# Swapping side chains on a minibinder for a DUF3606 protein

The target was a DUF3606 domain-containing protein from Pseudomonadota, or possibly one domain of it.

Target sequence: MTVANNDGLLRGPADPKRIDIHSPAEMRHWVREFSRPAAKLNEAITAVGPLVADVRDYLRKHSLYGRPR

Starting minibinder, 92 residues: SIEAFIERLNRVDPGRVSRAEFDEIVRELERIARRSPAVRRALDAGESSVDSMSEAEFALFWLYQLLVTTGRLDAVILEKMKEALRAFLREQ

In silico complex, binder last:
């Protein structure tokens, strides 16, 4: 399956619309892309499934987790 | 040892992992991953510090969290674990 891309190595995830939670290399990409804690991504994917659009919505709704507010 | 854990994982049938065996695998993975200060900080503080981890360290960190969350070990995760453990061993 596909591997990380923003370190200058690759062309992105194999499916840009679906997160492959079983690929650590892809997950490293997504943690960097969303700029959110890895634990929060795990929480999001567990809650709403692996679709990027759904995960992005979840993270927007819970955007306060990394702020002191 | 890490080598012994890899050898044990080579004998695991992911379709036939008992609850007790699963718990032992998760526990051992945590012990090994926590040898990395960066992984330990991420687990203890909940911080996302991917740039401070090597690729192997992040892989162990993520796979541990995935196993804890899903409660399941499958063939894909098992192979990814062995790959990450081998890479981590080379860094030690």
């Amino acid at each position: 399956m596909t591997v990380a891309n923003n370190d200058g190595l690759l062309r992105g995830p194999a499916d840009p619309k679906r997160i492959d939670i079983h690929s650590p290399a892809e997950m490293r990409h997504w943690v960097r892309e969303f700029s959110r804690p890895a634990a929060k991504l795990n929480e999001a994917i567990t809650a709403v499934g692996p679709l990027v659009a759904d995960v992005r919505d979840y993270l927007r709704k819970h955007s306060l987790y990394g702020r002191p507010r | 040892s890490i080598e012994a854990f890899i050898e044990r994982l080579n004998r695991v049938d992911p379709g036939r992992v008992s609850r007790a065996e699963f718990d032992e695998i998760v526990r051992e993975l945590e012990r090994i991953a926590r040898r990395s200060p960066a992984v330990r900080r991420a687990l203890d503080a909940g911080e996302s510090s991917v740039d401070s981890m090597s690729e192997a360290e992040f892989a162990l960190f993520w796979l541990y969290q995935l196993l804890v969350t899903t409660g399941r070990l499958d063939a894909v995760i098992l192979e990814k674990m062995k790959e990450a453990l081998r890479a981590f061993l080379r860094e030690q």

The target's site was mostly helical, with one stretch running from P24 to R32 and another from A38 to T46, bordered by loop residues including I21, H22 and P37. The binder faced it with helix 4, the preceding loop and part of helix 5.

All structures and binding effects here came from prediction, so they are presumably reasonable guesses, not measurements. Every swap was made in the binder, and each variant was compared with its parent, the best design up to that point.

## F58L and L63E

In helix 4, F58 lay against target P24, M27, R28 and V31, and L63 against P24. Applied to this binder, the pair was predicted to be highly detrimental to binding. No reliable complex emerged. Shrinking the aromatic side chain or putting a charge beside proline could each have spoiled the nonpolar packing.

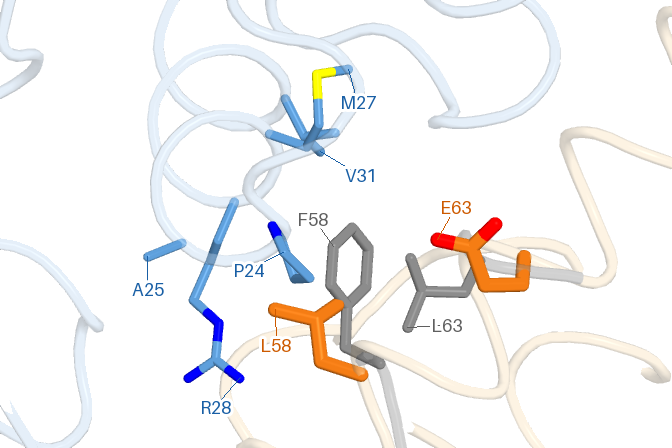
F58L and L63E near target P24, M27, R28 and V31, with old side chains gray, new ones orange and target residues blue. Each close-up shows one of several predicted models, with close polar atoms joined by dashes; some don't hold up in repeat predictions, and the text doesn't count them.

## G46D, F58K and D74S

Alongside F58, this variant changed loop residues G46 and D74, which grazed target P37 and H22, respectively. The swaps were expected to make a much looser binder than the parent. The binder could not be placed with confidence; lysine plausibly suited the greasy patch near target R28 poorly.

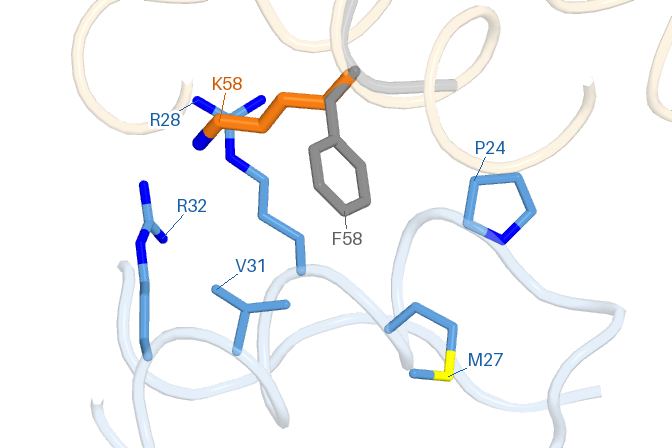
F58K, laid onto the parent's pose, near target P24, M27, R28 and V31.

## W62F and L66T

W62 hydrogen-bonded to the backbone of target I21 and rested on M27, A38 and N42, while L66 covered I21 and H22. Relative to the parent, the variant was predicted to bind far worse. Its pose was uncertain. Phenylalanine lacks tryptophan's hydrogen-bonding NH and threonine is shorter than leucine, so either may have contributed.

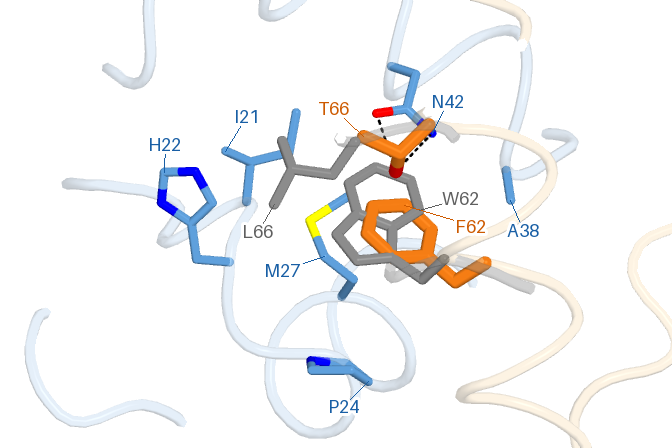
W62F and L66T near target I21, H22, M27, A38 and N42.

## E55N and A59D

In helix 4, E55 brushed target D7 and R28, and A59 sat against P24. These swaps were predicted to be detrimental to binding. N55 touched target N6 and R28, and D59 formed a salt bridge with R28. However, binder V50 and M53 lost their backbone hydrogen bonds to that arginine, perhaps a greater loss than the bridge could repay.

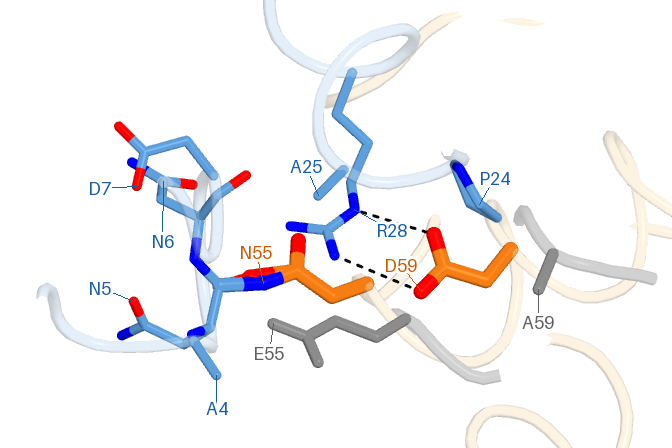
E55N and A59D near target N6, D7, P24 and R28.

## S48D and I77S

Loop residue S48 had no consistent target contact, and I77 in helix 5 leaned on target H22. As modelled, the pair likely made a tighter binder, and this variant became the parent. D48 met target P37 and A38, hydrogen-bonding to the A38 backbone, while S77 hydrogen-bonded to H22. Aspartate often accepts bonds from exposed NH groups at the start of a helix, which may have helped here.

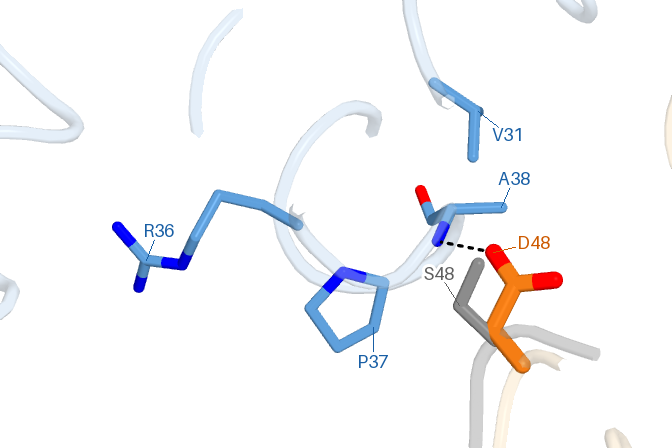
S48D near target R36, P37 and A38.

## D48W and Q65N

D48 held that backbone bond to target A38, and Q65 in helix 4 skimmed A38, A39 and N42. The variant was expected to bind far worse than its parent. W48 touched only target P37; N65 made a backbone hydrogen bond with N42, but binder T69 lost its bond there. Tryptophan's bulk apparently could not replace aspartate's acceptor, though both swaps may have mattered.

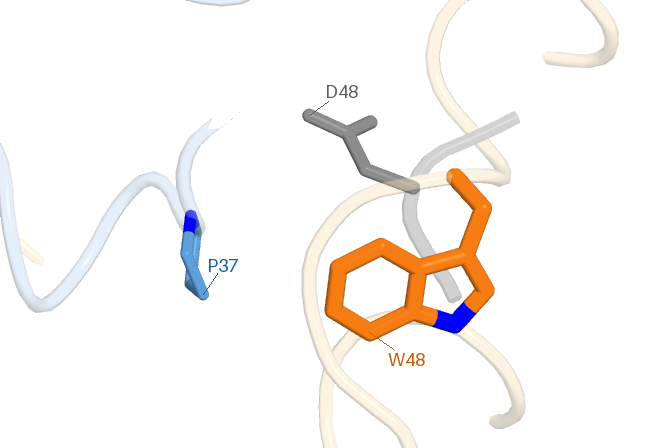
D48W near target P37, with the parent laid onto the new pose.

## F5L, L66R and T69S

F5, in helix 1, had no regular target contact. L66 covered target I21 and H22, and T69 hydrogen-bonded to N42. Together the swaps were predicted to be beneficial for binding, and all were carried forward.

R66 hydrogen-bonded to target N42 and T46, S69 kept the N42 bond, and L5 stayed off the interface. Binder W62 also reached target I45, and S54 gained a backbone bond to R28. Arginine's length and multiple donors plausibly suited this polar edge, although its contribution was not isolated.

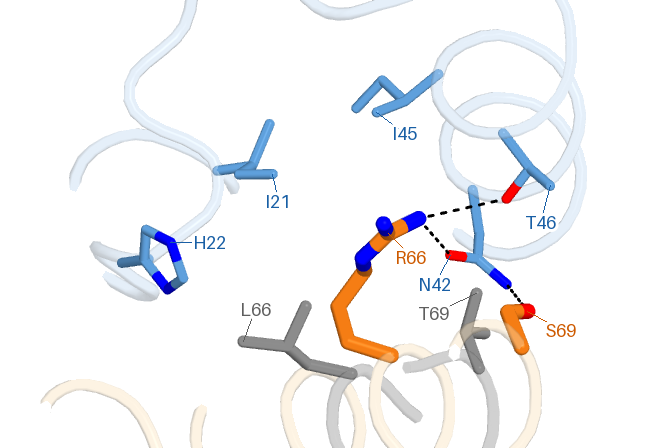
L66R and T69S near target I21, H22, N42 and T46.

## V50A and A59V

Loop residue V50 touched target V31 and made a backbone hydrogen bond with R28; A59 faced P24. The swaps were predicted to make a much looser binder. Both positions kept their contacts, but binder S54 lost its bond to target R28 and F58 left P24. Branched valine may have crowded the proline.

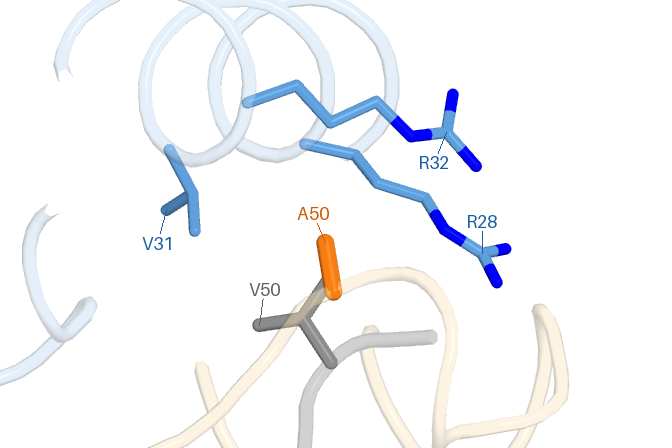
V50A near target R28, V31 and R32.

## M53L and F61H

Loop residue M53 made a backbone hydrogen bond with target R28, and F61 in helix 4 rested on A38. This variant was computed to bind far worse than the parent. L53 retained the bond, while H61 only grazed the alanine. Histidine's polarity may have been unwelcome, but the contacts alone did not explain so large a change.

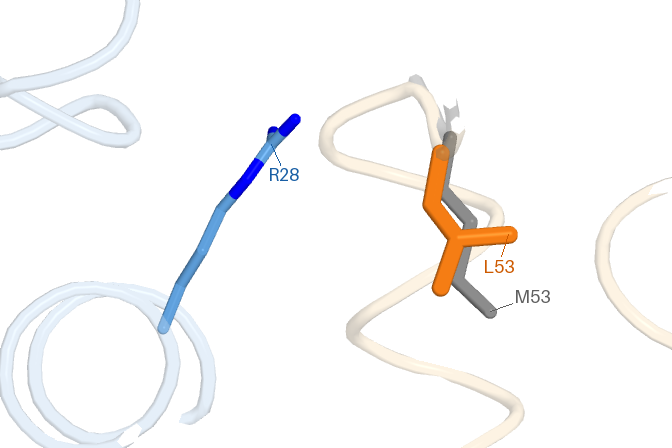
M53L near target R28, with the parent laid onto the new pose.

## L63A and Q65H

L63 lay on target P24, and Q65 lightly touched A38, A39 and N42. The pair was predicted to be strongly detrimental to binding. A63 seemed too short to reach the proline. H65 settled on target A39, while binder R66 lost its bond to T46 and W62 lost I45, suggesting that helix 4 had shifted.

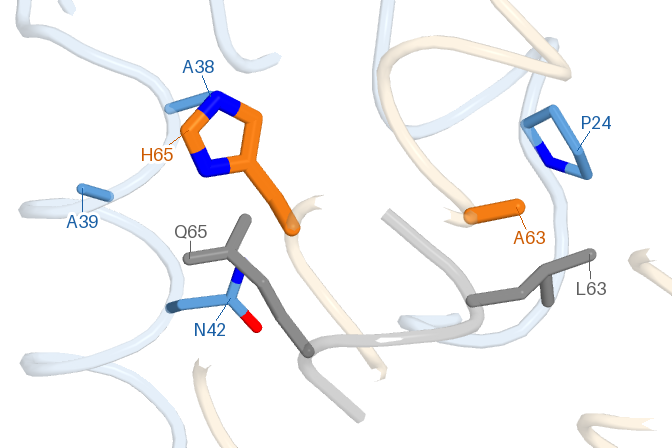
Q65H and L63A near target P24, A38, A39 and N42.

## R66E and V76T

R66 bonded to target N42 and T46, and V76 in helix 5 rested on H22. As modelled, the swaps likely made a far looser binder. E66 hydrogen-bonded to target H22 instead, and T76 lost steady contact. Binder W62 exchanged target I45 for I21. Glutamate, an acceptor, presumably could not stand in for arginine's donors.

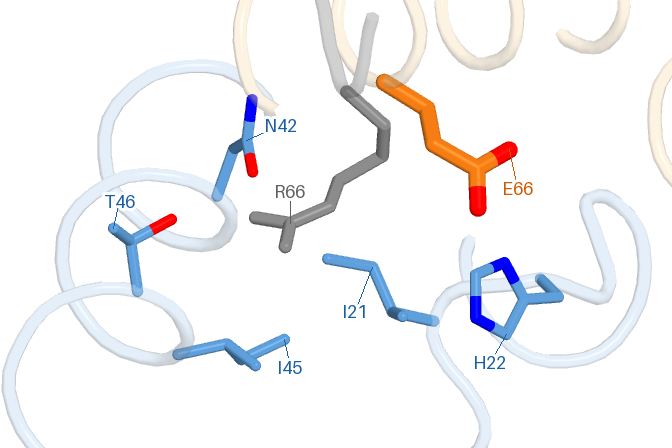
R66E near target H22, N42 and T46.

## R66Q, K80N and A87E

R66 spanned target N42 and T46; in helix 5, K80 brushed H22 and A87 had no stable target contact. Relative to the parent, the variant was expected to bind much worse. Q66 touched target I21 and kept the N42 bond but missed T46, perhaps for lack of length. N80 bonded to the H22 backbone, and E87 remained off the interface.

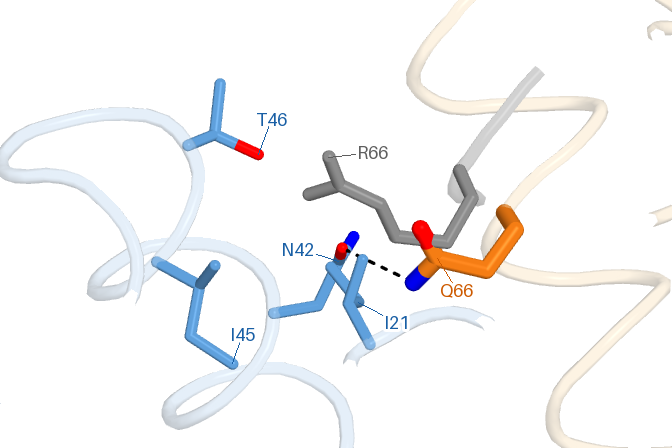
R66Q near target I21, N42 and T46.

## R66P and D74S

R66 bonded to target N42 and T46 from within helix 4, while D74 skimmed H22. These swaps were predicted to be severely detrimental to binding. Neither new residue held a target contact, and binder S69 lost its N42 bond. Proline has no backbone NH, so it may also have distorted the helix.

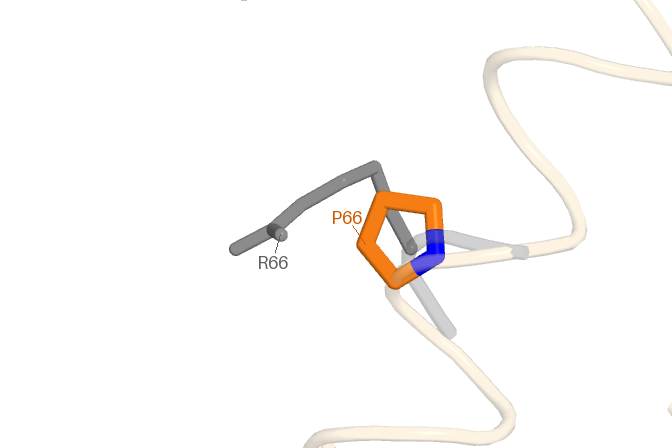
R66P, with the parent laid onto the new pose and no target residue close enough to draw.

## M53Q and F58V

M53 had its backbone bond with target R28, and F58 contacted P24, M27, R28, V31 and A38. The pair was expected to make a much looser binder. No dependable pose was found. Valine was presumably too small to cover that broad patch, though M53Q may have shared the blame.

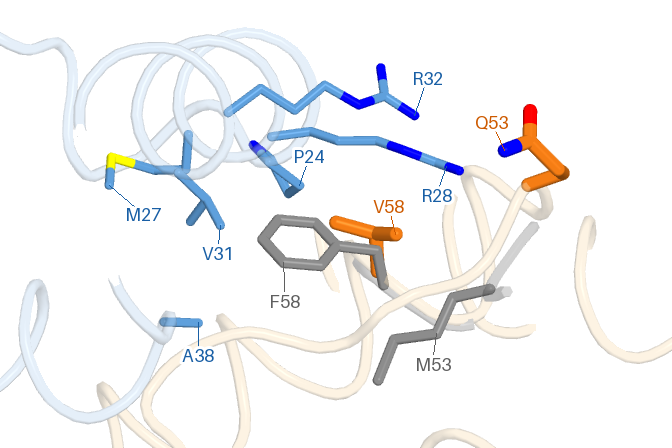
F58V and M53Q, laid onto the parent's pose, near target P24, M27, R28 and V31.

## F61L and L63I

F61 rested on target A38, and L63 on P24. This variant was predicted to bind better and became the new parent. I63 stayed on the proline, L61 only grazed A38, and binder W62 gained target L41. Since L61 touched as little as H61 had, its nonpolar character may have mattered more than direct contact. Small adjustments on either side of W62 perhaps seated it better.

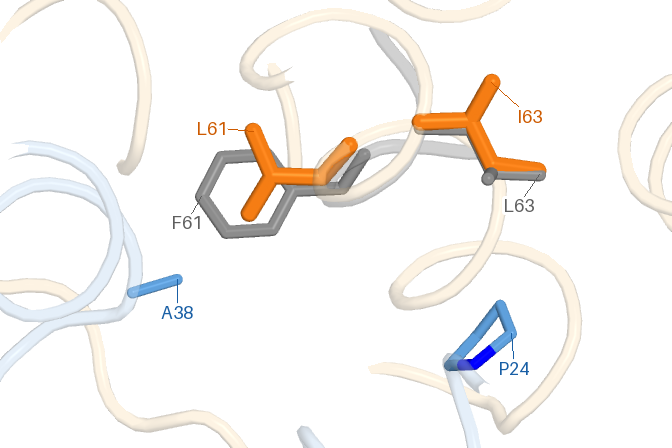
L63I and F61L near target P24 and A38.

## E55F and K80S

E55 brushed target R28, and K80 brushed H22 and P24. The swaps were predicted to be very detrimental to binding. S80 only skimmed target H22. F55 lay on P24 and A25, while binder F58 and I63 both lost P24, suggesting that the new ring displaced established packing.

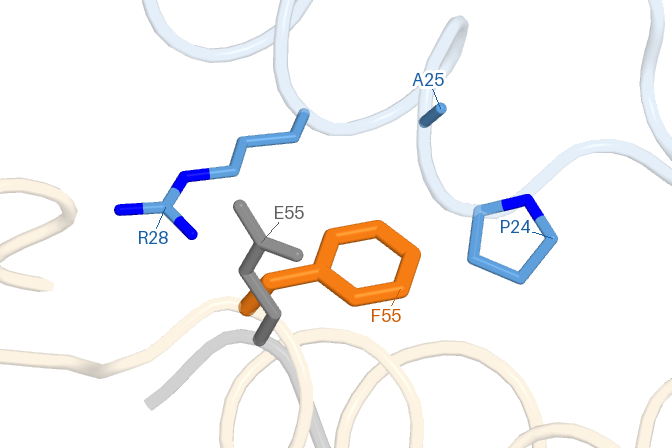
E55F near target P24, A25 and R28.

## S54K and F58M

Loop residue S54 made a backbone hydrogen bond with target R28, and F58 covered the patch from P24 to A38. As modelled, the pair likely made a far looser binder. K54 merely grazed target R28, whose charge may have repelled it. M58 retained only P24 and M27, so a flexible chain seemed a poor substitute for the ring.

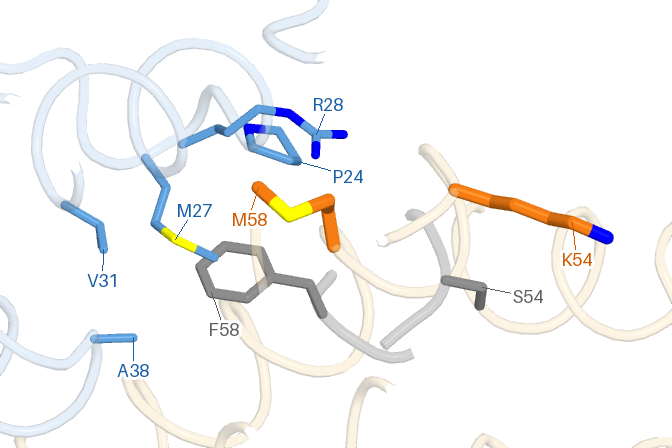
F58M and S54K near target P24, M27, R28, V31 and A38.

## A59L, Q65Y and D74T

A59 faced target P24, Q65 touched A39 and made a backbone bond with N42, and D74 skimmed H22. The variant was expected to bind far worse than its parent. L59 kept its contact and the new tyrosine added target A38, but T74 lost contact and binder S54 lost its R28 bond. Crowding at position 59 was plausible, though the contacts left the large drop mostly unexplained.

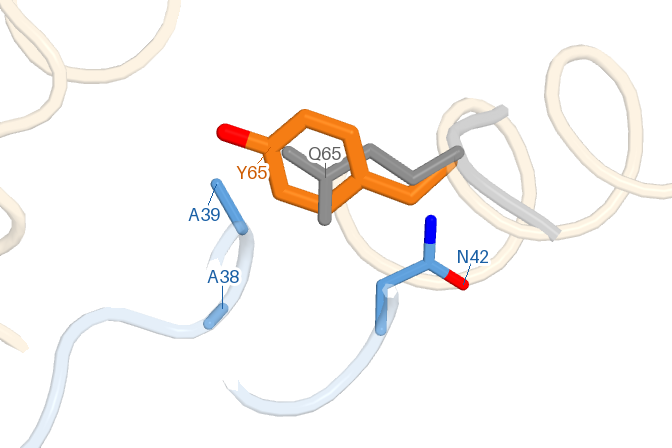
Q65Y near target A38, A39 and N42.

## The resulting design

The best design carried F5L, S48D, F61L, L63I, L66R, T69S and I77S. It was predicted to bind far better than the start, with a confidently modelled interface, although the earlier contacts of D48 and S77 were not among its steady ones.

Final sequence: SIEALIERLNRVDPGRVSRAEFDEIVRELERIARRSPAVRRALDAGEDSVDSMSEAEFALLWIYQRLVSTGRLDAVSLEKMKEALRAFLREQ

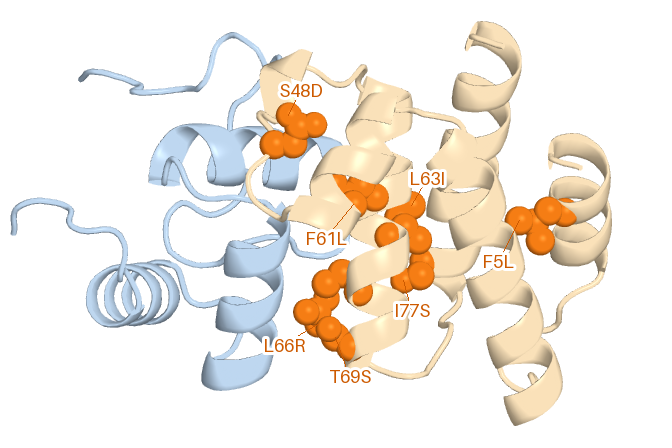
The final complex, with the target pale blue, the binder pale orange and side chains changed from the start as orange spheres.

## What this target wanted

Because swaps always came in groups, preferences at single positions remained inferences. The predictions favored an aromatic centre on helix 4: F58 over target P24, M27, R28, V31 and A38, and W62 bonding to the I21 backbone while packing from M27 to I45. Around these, they favored small A59 and aliphatic I63 against target P24, nonpolar L61, and V76 against H22.

At the edges, the predictions favored hydrogen bonding. Binder Q65, R66 and S69 met target N42, with the arginine extending to T46. The binder's loop held target R28 through backbone bonds at M53 and S54 and paired D51 with R32, while aspartate was preferred at position 48.

The changes to avoid, on these predictions, were replacing binder F58, W62 or R66, enlarging A59, putting a charged or tiny residue at position 63, and adding a contact at the expense of the existing grip on target P24 and R28.